Q: The target is bacterial large ribosomal subunit protein bL21, possibly just one domain of it: MFAIIAASGKQFRVTEGDRIVVDRIAEEVGKTVRLDSVLLLGGGDEPLVGKPFVAGAAVEALVLGHRAGDKVVVFKYKPKSRYRRKYGQRPRLTELKISAIREPGARQDEE

The starting binder is a nanobody, numbered sequentially rather than by an antibody scheme: EVQLVESGGGLVQAGGSLRLSCVASGITDDDYAYAWYRQPPGNERDWVATITEFFITLADSVKGRFTVSRDNAKNTLYLQMNSLEPEDTATYYCWDIFSRIWGQGTLVTVSS

This is the structural model for those sequences.
């Protein structure tokens, strides 16, 4: 089973055990966080497709660490030196390990 | 900063077709996730379709009649609406899933 989630202005296709990097979050290393912007759950008999989010679905992830991203040129105004299509300050990032993918099946069964 | 501008709405007879456009600006990545919504008069906004880098989905009520596509070079989203019914009358919005920004909407009126 896999999930497509939206986080940090990006999509991630994840399975249990995967590691992803997102924009810095407040939770400390060792805490579990819930990512509920689930766009799709797949890999079973019936894919669950969000409208645009799958109501009641979530991905649980363990905070592995926080770090700064790649360096950017902050003191130089010379154009085109190491210029990338997208540049800015060094982003603050959090590494997450996917610990569980929660389906909303129990809530649907209660109807 | 993301900005979305819809266009292509208008008055059309039942059975007709329209193509809606949504031009996105302020986009710097190839990764994308957008949704089309519609708001019928006097009702809440309803999800119509999702298009992302990974998949496209449509609401059951419009499957087989509507299609969604994107022109990456123009950062433009399209909603092709065929076999239009009076129940399709609504203001149609595009929505950037990442930034949670709405467009201004474009009105589609389907007369019987």
């Amino acid at each position: 089973m896999f999930a497509i989630i939206a986080a940090s202005g990006k999509q991630f296709r994840v399975t249990e055990g995967d590691r992803i990097v997102v924009d810095r979050i407040a939770e400390e290393v060792g805490k579990t966080v819930r990512l509920d912007s689930v766009l799709l759950l797949g890999g079973g008999d019936e894919p669950l497709v969000g409208k645009p989010f799958v109501a009641g679905a979530a991905v649980e992830a363990l905070v592995l660490g926080h770090r700064a991203g790649d360096k950017v040129v902050v003191f130089k105004y010379k154009p085109k030196s190491r210029y990338r299509r997208k540049y800015g300050q060094r982003p603050r990032l959090t590494e997450l390990k996917i610990s569980a993918i929660r389906e909303p099946g129990a809530r649907q069964d209660e109807e | 900063e993301v900005q979305l501008v819809e266009s292509g709405g208008g008055l059309v007879q039942a059975g007709g077709s329209l193509r809606l456009s949504c031009v996105a600006s302020g986009i710097t990545d190839d990764d994308y996730a957008y949704a089309w919504y519609r708001q019928p008069p006097g009702n809440e906004r309803d999800w119509v379709a999702t298009i992302t880098e990974f998949f496209i989905t449509l609401a059951d009520s419009v499957k087989g009649r509507f299609t969604v596509s994107r022109d990456n070079a123009k950062n433009t989203l399209y909603l092709q609406m065929n076999s239009l019914e009076p129940e399709d009358t609504a203001t149609y919005y595009c929505w950037d899933i990442f930034s949670r920004i709405w467009g201004q909407g474009t009105l589609v009126t389907v007369s019987s």

Where do they meet?

A: The site spans target strand residues I4, A6, K10, Q11, L39 and L40, and loop residues G9, S37 and V49 through F53. The nanobody uses its three binding loops, CDR1 to CDR3, plus framework Y37 and W47. All structures and binding outcomes here are computed, not measured.

Q: The starting design is the current lead. Does binding survive F54S with I97V?

A: No, it is predicted to weaken greatly, with no reliable pose. In the lead, CDR2's F54 rests against target I4 and Q11, and CDR3's I97 against target L39, P52 and F53. Both replacements remove nonpolar surface, which may loosen the fit.

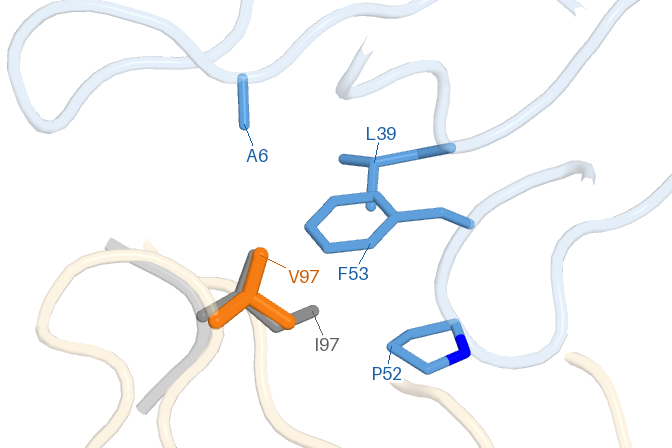
I97V near target L39, P52 and F53, with the old side chain gray, the new orange and target residues blue. These views use one predicted model apiece and draw its polar contacts as dashes; only those that persist from model to model count as bonds in the text.

Q: How does the T52F, T57S, F98Y variant stack up against the current lead?

A: Far behind in predicted binding, and its placement is uncertain. Binder T52 hydrogen-bonds to target Q11, which phenylalanine's side chain cannot do. Binder T57 meets target V49, and F98 lies along target A6 and G9 through Q11. Any of the replacements could be responsible.

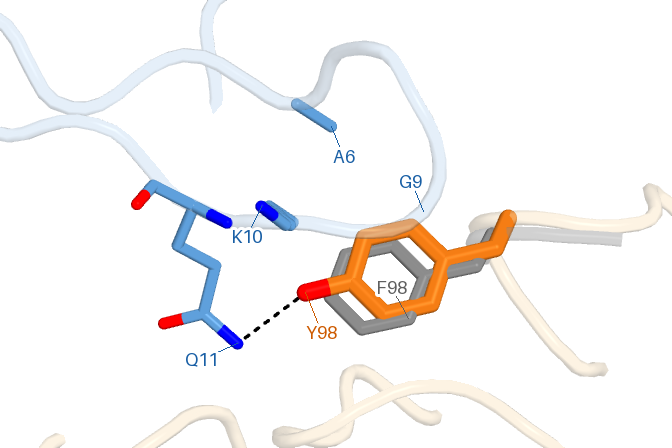
F98Y beside target A6, G9, K10 and Q11.

Q: Were the binder to carry F54L and T57I, how would it fare?

A: Likely worse than the lead, with no dependable pose. Leucine replaces the ring against target I4, while isoleucine adds bulk by target V49. Both suit nonpolar neighbors, so shape may be the issue.

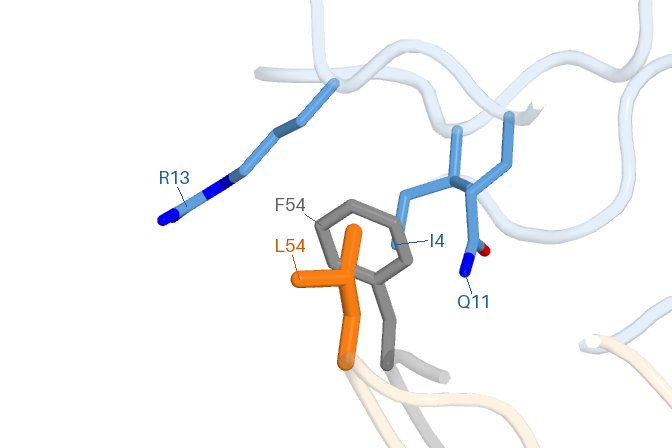
F54L beside target I4, Q11 and R13.

Q: Does binding hold up under D30A with Y32M?

A: No, the prediction is much weaker and the pose unresolved. In CDR1, D30 has no steady partner, and Y32 bonds to target Q11 through its backbone, which methionine retains. The contacts don't explain this loss.

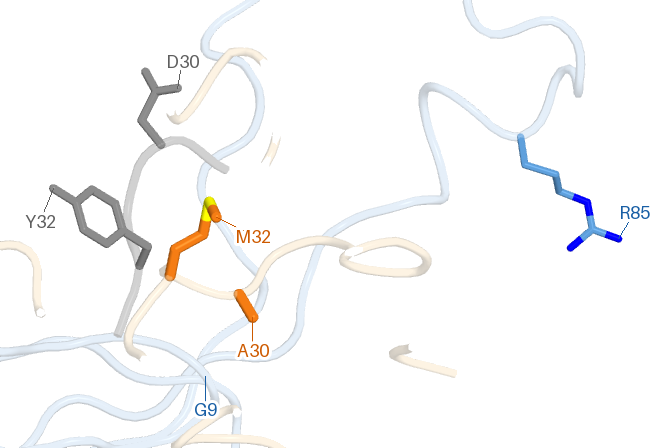
Y32M and D30A with target G9 and R85.

Q: Where does Y32G with F54I stand against the lead?

A: Far behind in the predictions, without a trustworthy placement. Glycine may make CDR1 too flexible near target Q11, and isoleucine branches close to the backbone, presenting a different shape to target I4.

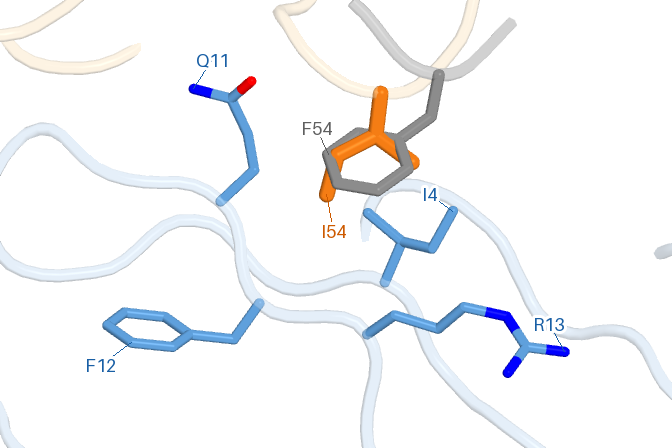
F54I near target I4, Q11, F12 and R13.

Q: How would a binder with D31L, I97V and F98T fare?

A: Likely much worse, with no settled pose. Binder D31 hydrogen-bonds to target Q11, including its backbone, and leucine's side chain cannot. CDR3 also loses bulk against target L39 and G9, so several causes are plausible.

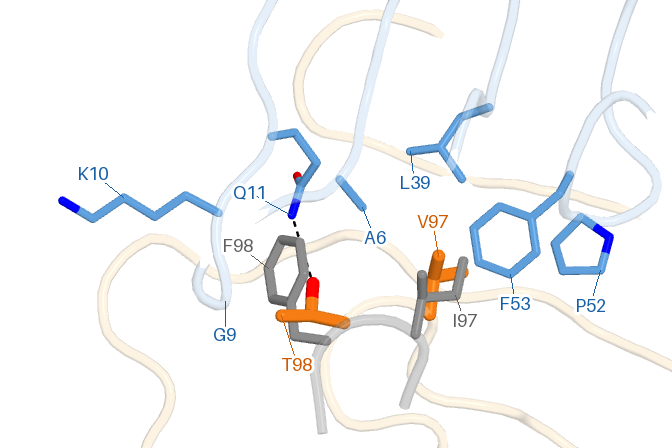
F98T and I97V near target A6, G9, Q11, L39 and F53.

Q: Does binding survive A33S with F54M?

A: No, predicted binding falls sharply and the pose becomes uncertain. Binder A33 only grazes target Q11. Flexible methionine may cover target I4 less well than the ring does, but the replacements aren't separated.

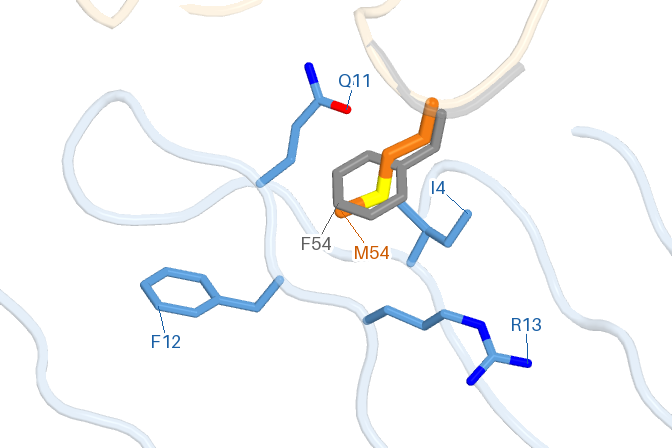
F54M near target I4, Q11 and R13.

Q: How does D31W, A35S and I97V compare with the lead?

A: Far behind, by prediction, and not reliably placed. Tryptophan removes the binder carboxylate facing target Q11, serine adds polarity at the edge of target P52, and valine offers less surface to target L39. I97V recurs in poor variants, but never alone.

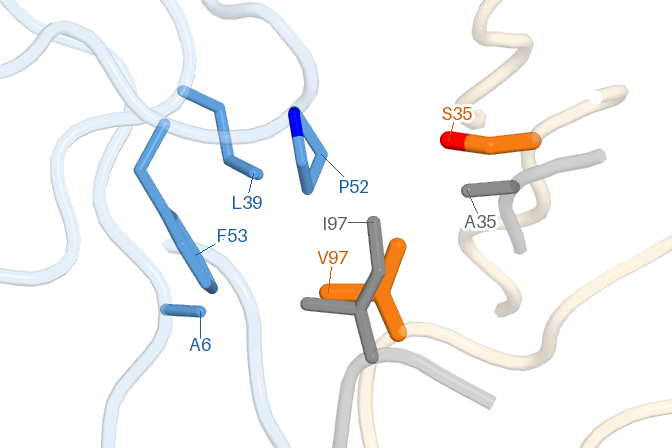
I97V and A35S near target L39, P52 and F53.

Q: Were the binder to carry D29N and D30F, how would it do?

A: Likely worse. The faint contact from binder 29 to target K10 disappears, and F30, like D30, finds no steady partner. Binder D31 also loses a hydrogen bond to target Q11, suggesting that neighboring replacements can disturb it.

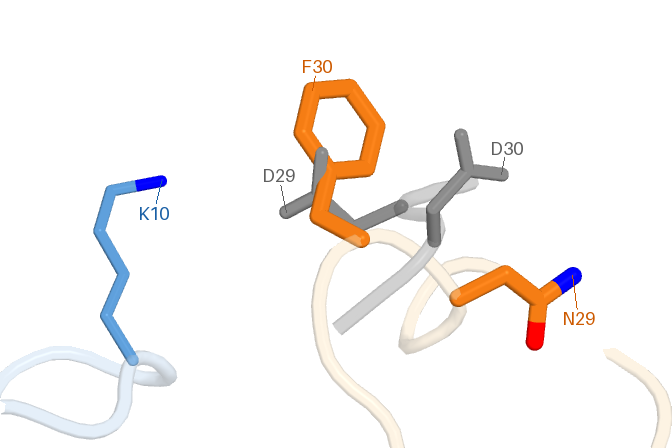
D29N and D30F near target K10, with the old binder laid onto the new pose.

Q: Does binding withstand D31Y with I97L?

A: No, it is predicted to be far weaker, with no clear pose. Tyrosine may be too large to reproduce binder D31's bonds to target Q11. Leucine matches isoleucine's size but branches differently, possibly altering the fit against target L39 and F53.

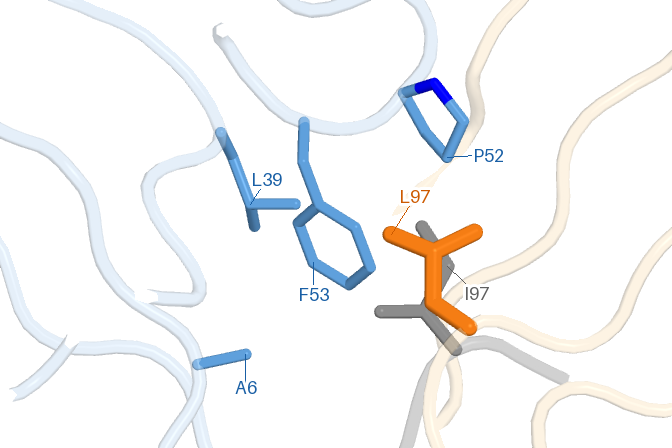
I97L beside target L39, P52 and F53.

Q: How does D30E with F98W stack up?

A: Far behind in computed binding, with its position unresolved. Binder 30 keeps its charge and has no steady contact to lose. That suggests, without proving, that tryptophan fits poorly in F98's place along target G9 and K10.

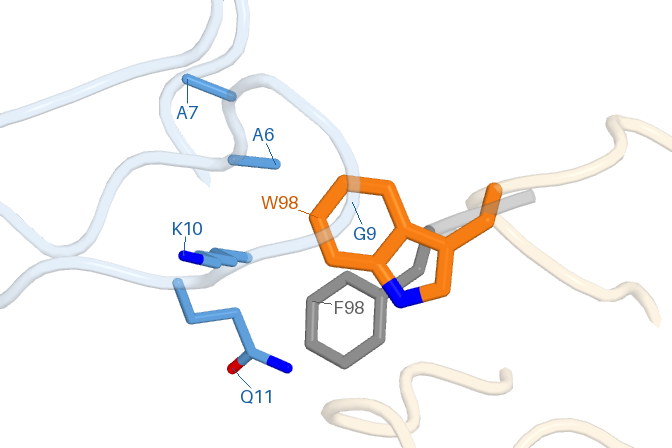
F98W near target A6, G9, K10 and Q11.

Q: How would the binder fare with Y32H and R100M?

A: Likely much worse, and no pose is dependable. CDR3's R100 hydrogen-bonds to target S37 and leans against target F53. Methionine keeps a long chain but loses the charged, hydrogen-bonding tip. Histidine could also unsettle CDR1 near target Q11.

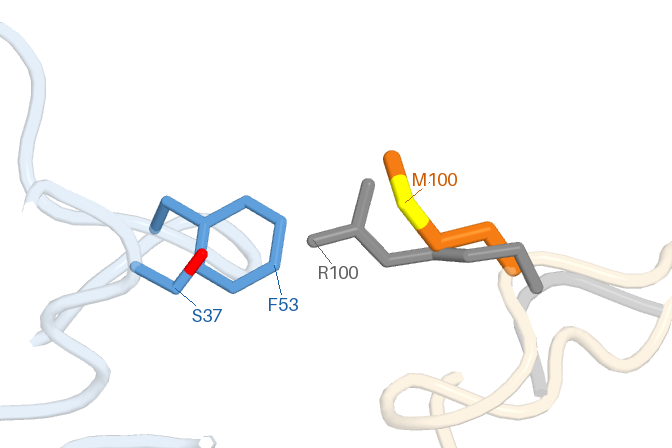
R100M beside target S37 and F53.

Q: Does binding survive T28Q with D29S?

A: Yes, and it is predicted to improve, so this becomes the current lead. Binder 28 has no steady contact before or after, and 29 gives up its light touch on target K10. The contacts leave this gain unexplained.

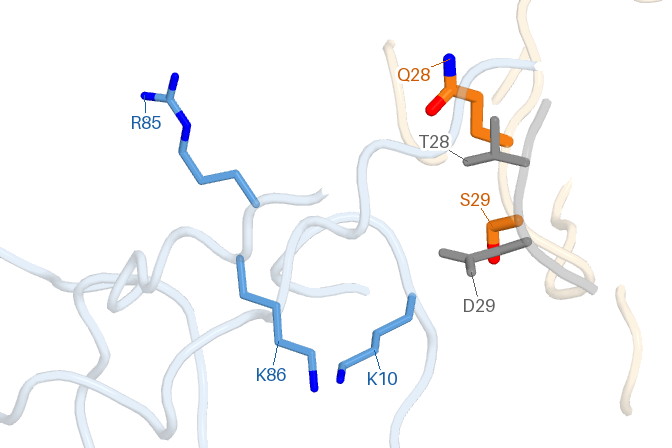
D29S and T28Q with target K10, R85 and K86.

Q: How does F54Y with R100F compare with that lead?

A: Behind it in predicted binding. Binder Y54 still meets target I4 and Q11, but F100 loses both the bond to target S37 and the contact with target F53. That makes the missing arginine the likelier cause.

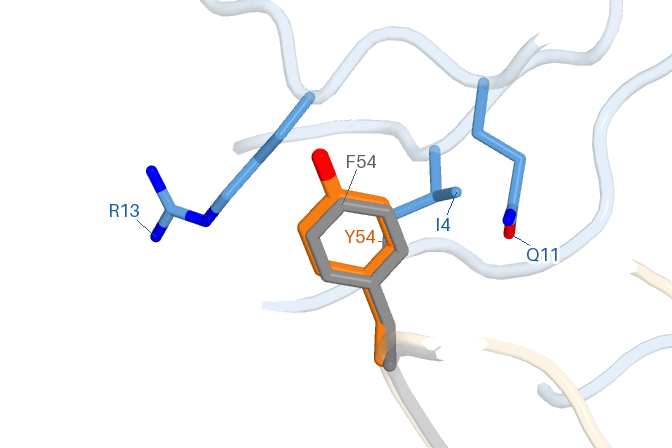
F54Y beside target I4, Q11 and R13.

Q: Were the binder to carry A35L and F55W, how would it fare?

A: Likely far worse, with no credible pose. Binder A35 just brushes target P52, while CDR2's F55 nestles among target I4, L39, L40 and V49. Both replacements add bulk, so crowding is plausible.

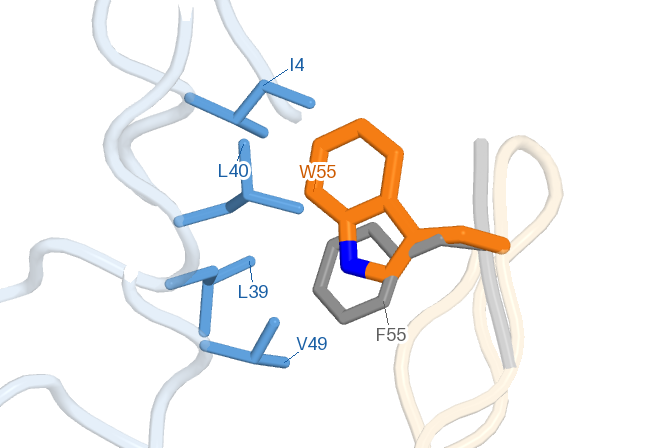
F55W near target I4, L39, L40 and V49, with the variant laid onto the earlier design's pose.

Q: Does binding hold up under F54T with I97Y?

A: No, the prediction drops steeply and the placement is doubtful. Threonine offers less nonpolar surface to target I4, while tyrosine brings a large ring toward target L39, P52 and F53, where it may not fit.

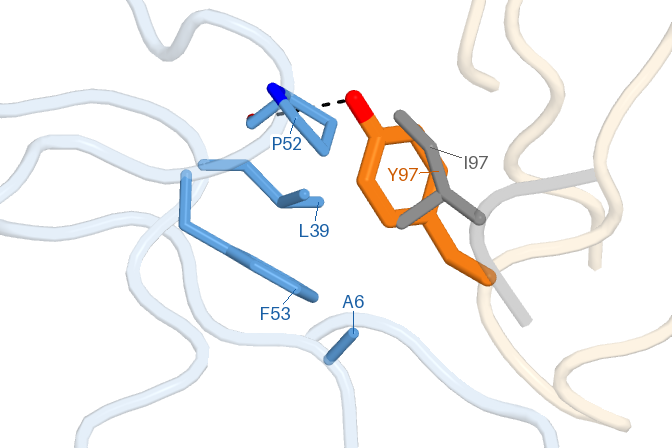
I97Y beside target L39, P52 and F53.

Q: Where does D30S, E53S and F54L stand against the lead?

A: Ahead in predicted binding, making it the current lead. Binder E53 only skims target Q11, whereas the shorter S53 hydrogen-bonds to it. L54 keeps the contacts with target I4 and Q11. S30 has no steady partner, but neighboring S29 gains a bond to target G9's backbone. The new bonds may explain the gain. F54L's earlier poor showing may therefore reflect T57I or the different background.

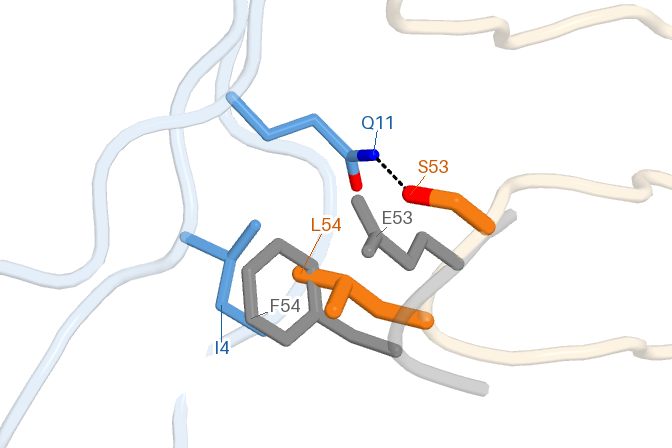
F54L and E53S beside target I4 and Q11.

Q: How would the binder fare with F55L and T57G?

A: Likely better, and both replacements carry forward. Binder L55 keeps the nonpolar contact with target L39 and L40. G57 only grazes target V49, which threonine rested against, and binder I97 loses touch with target P52. Smaller residues may let CDR2 settle more comfortably, though the contacts alone don't explain the gain.

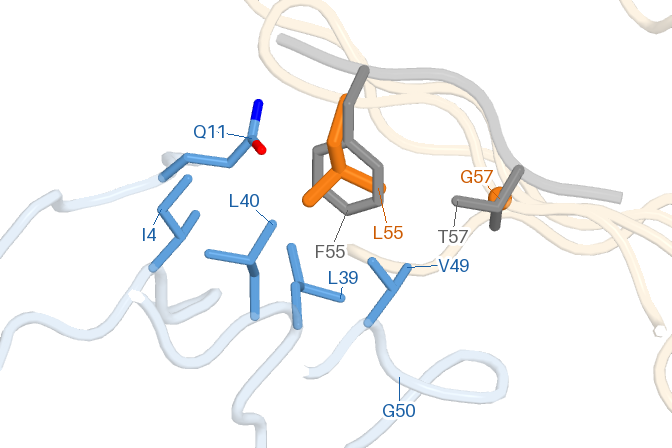
F55L and T57G near target L39, L40, V49 and G50.

Q: Does binding survive T50M, L54V and F98S?

A: No, it is expected to weaken greatly, with no reliable pose. Methionine lengthens a binder residue already against target P52, valine shortens the reach toward target I4, and serine removes the ring along target A6 and G9 through Q11. Any could contribute.

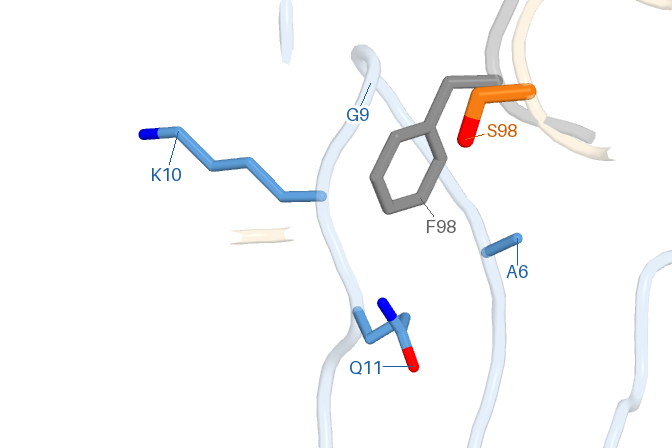
F98S beside target A6, G9, K10 and Q11.

Q: Which design comes out best overall?

A: The one carrying T28Q, D29S, D30S, E53S, F54L, F55L and T57G. It is predicted to bind far better than the start, with a confidently modelled interface.

Its sequence is: EVQLVESGGGLVQAGGSLRLSCVASGIQSSDYAYAWYRQPPGNERDWVATITSLLIGLADSVKGRFTVSRDNAKNTLYLQMNSLEPEDTATYYCWDIFSRIWGQGTLVTVSS

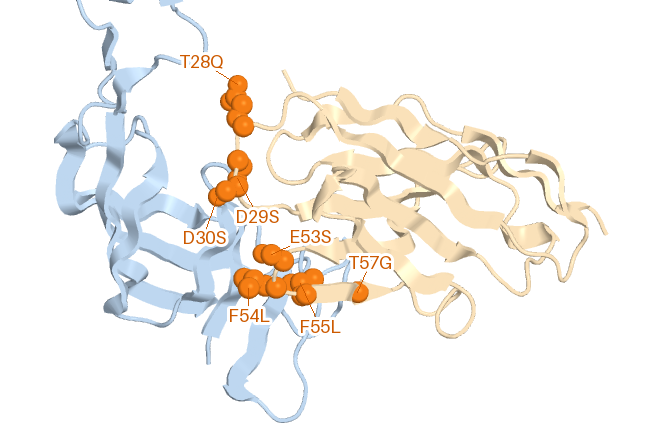
The whole final complex, with the target pale blue, the binder pale orange and side chains that differ from the start as orange spheres.

Q: What does this target want from a binder?

A: The predictions favor small polar side chains around target Q11, supplied by binder D31, T52 and S53, with S29 bonding to target G9's backbone. Beside these, they favor nonpolar cover of moderate size: binder L54 against target I4, and L55 against target L39 and L40, with glycine at binder 57.

Binder Y37, W47, T50 and W95 gather around target P52. In CDR3, the favored residues are I97 against target L39 and F53, F98 along target A6 and G9 through Q11, and R100 reaching target S37 and F53.

The predictions disfavor replacing binder D31, Y32, T52, I97, F98 or R100, adding bulk at 35, 50, 55 or 57, and shrinking 54 below leucine. Every variant combines replacements, so these single-position preferences remain inferences.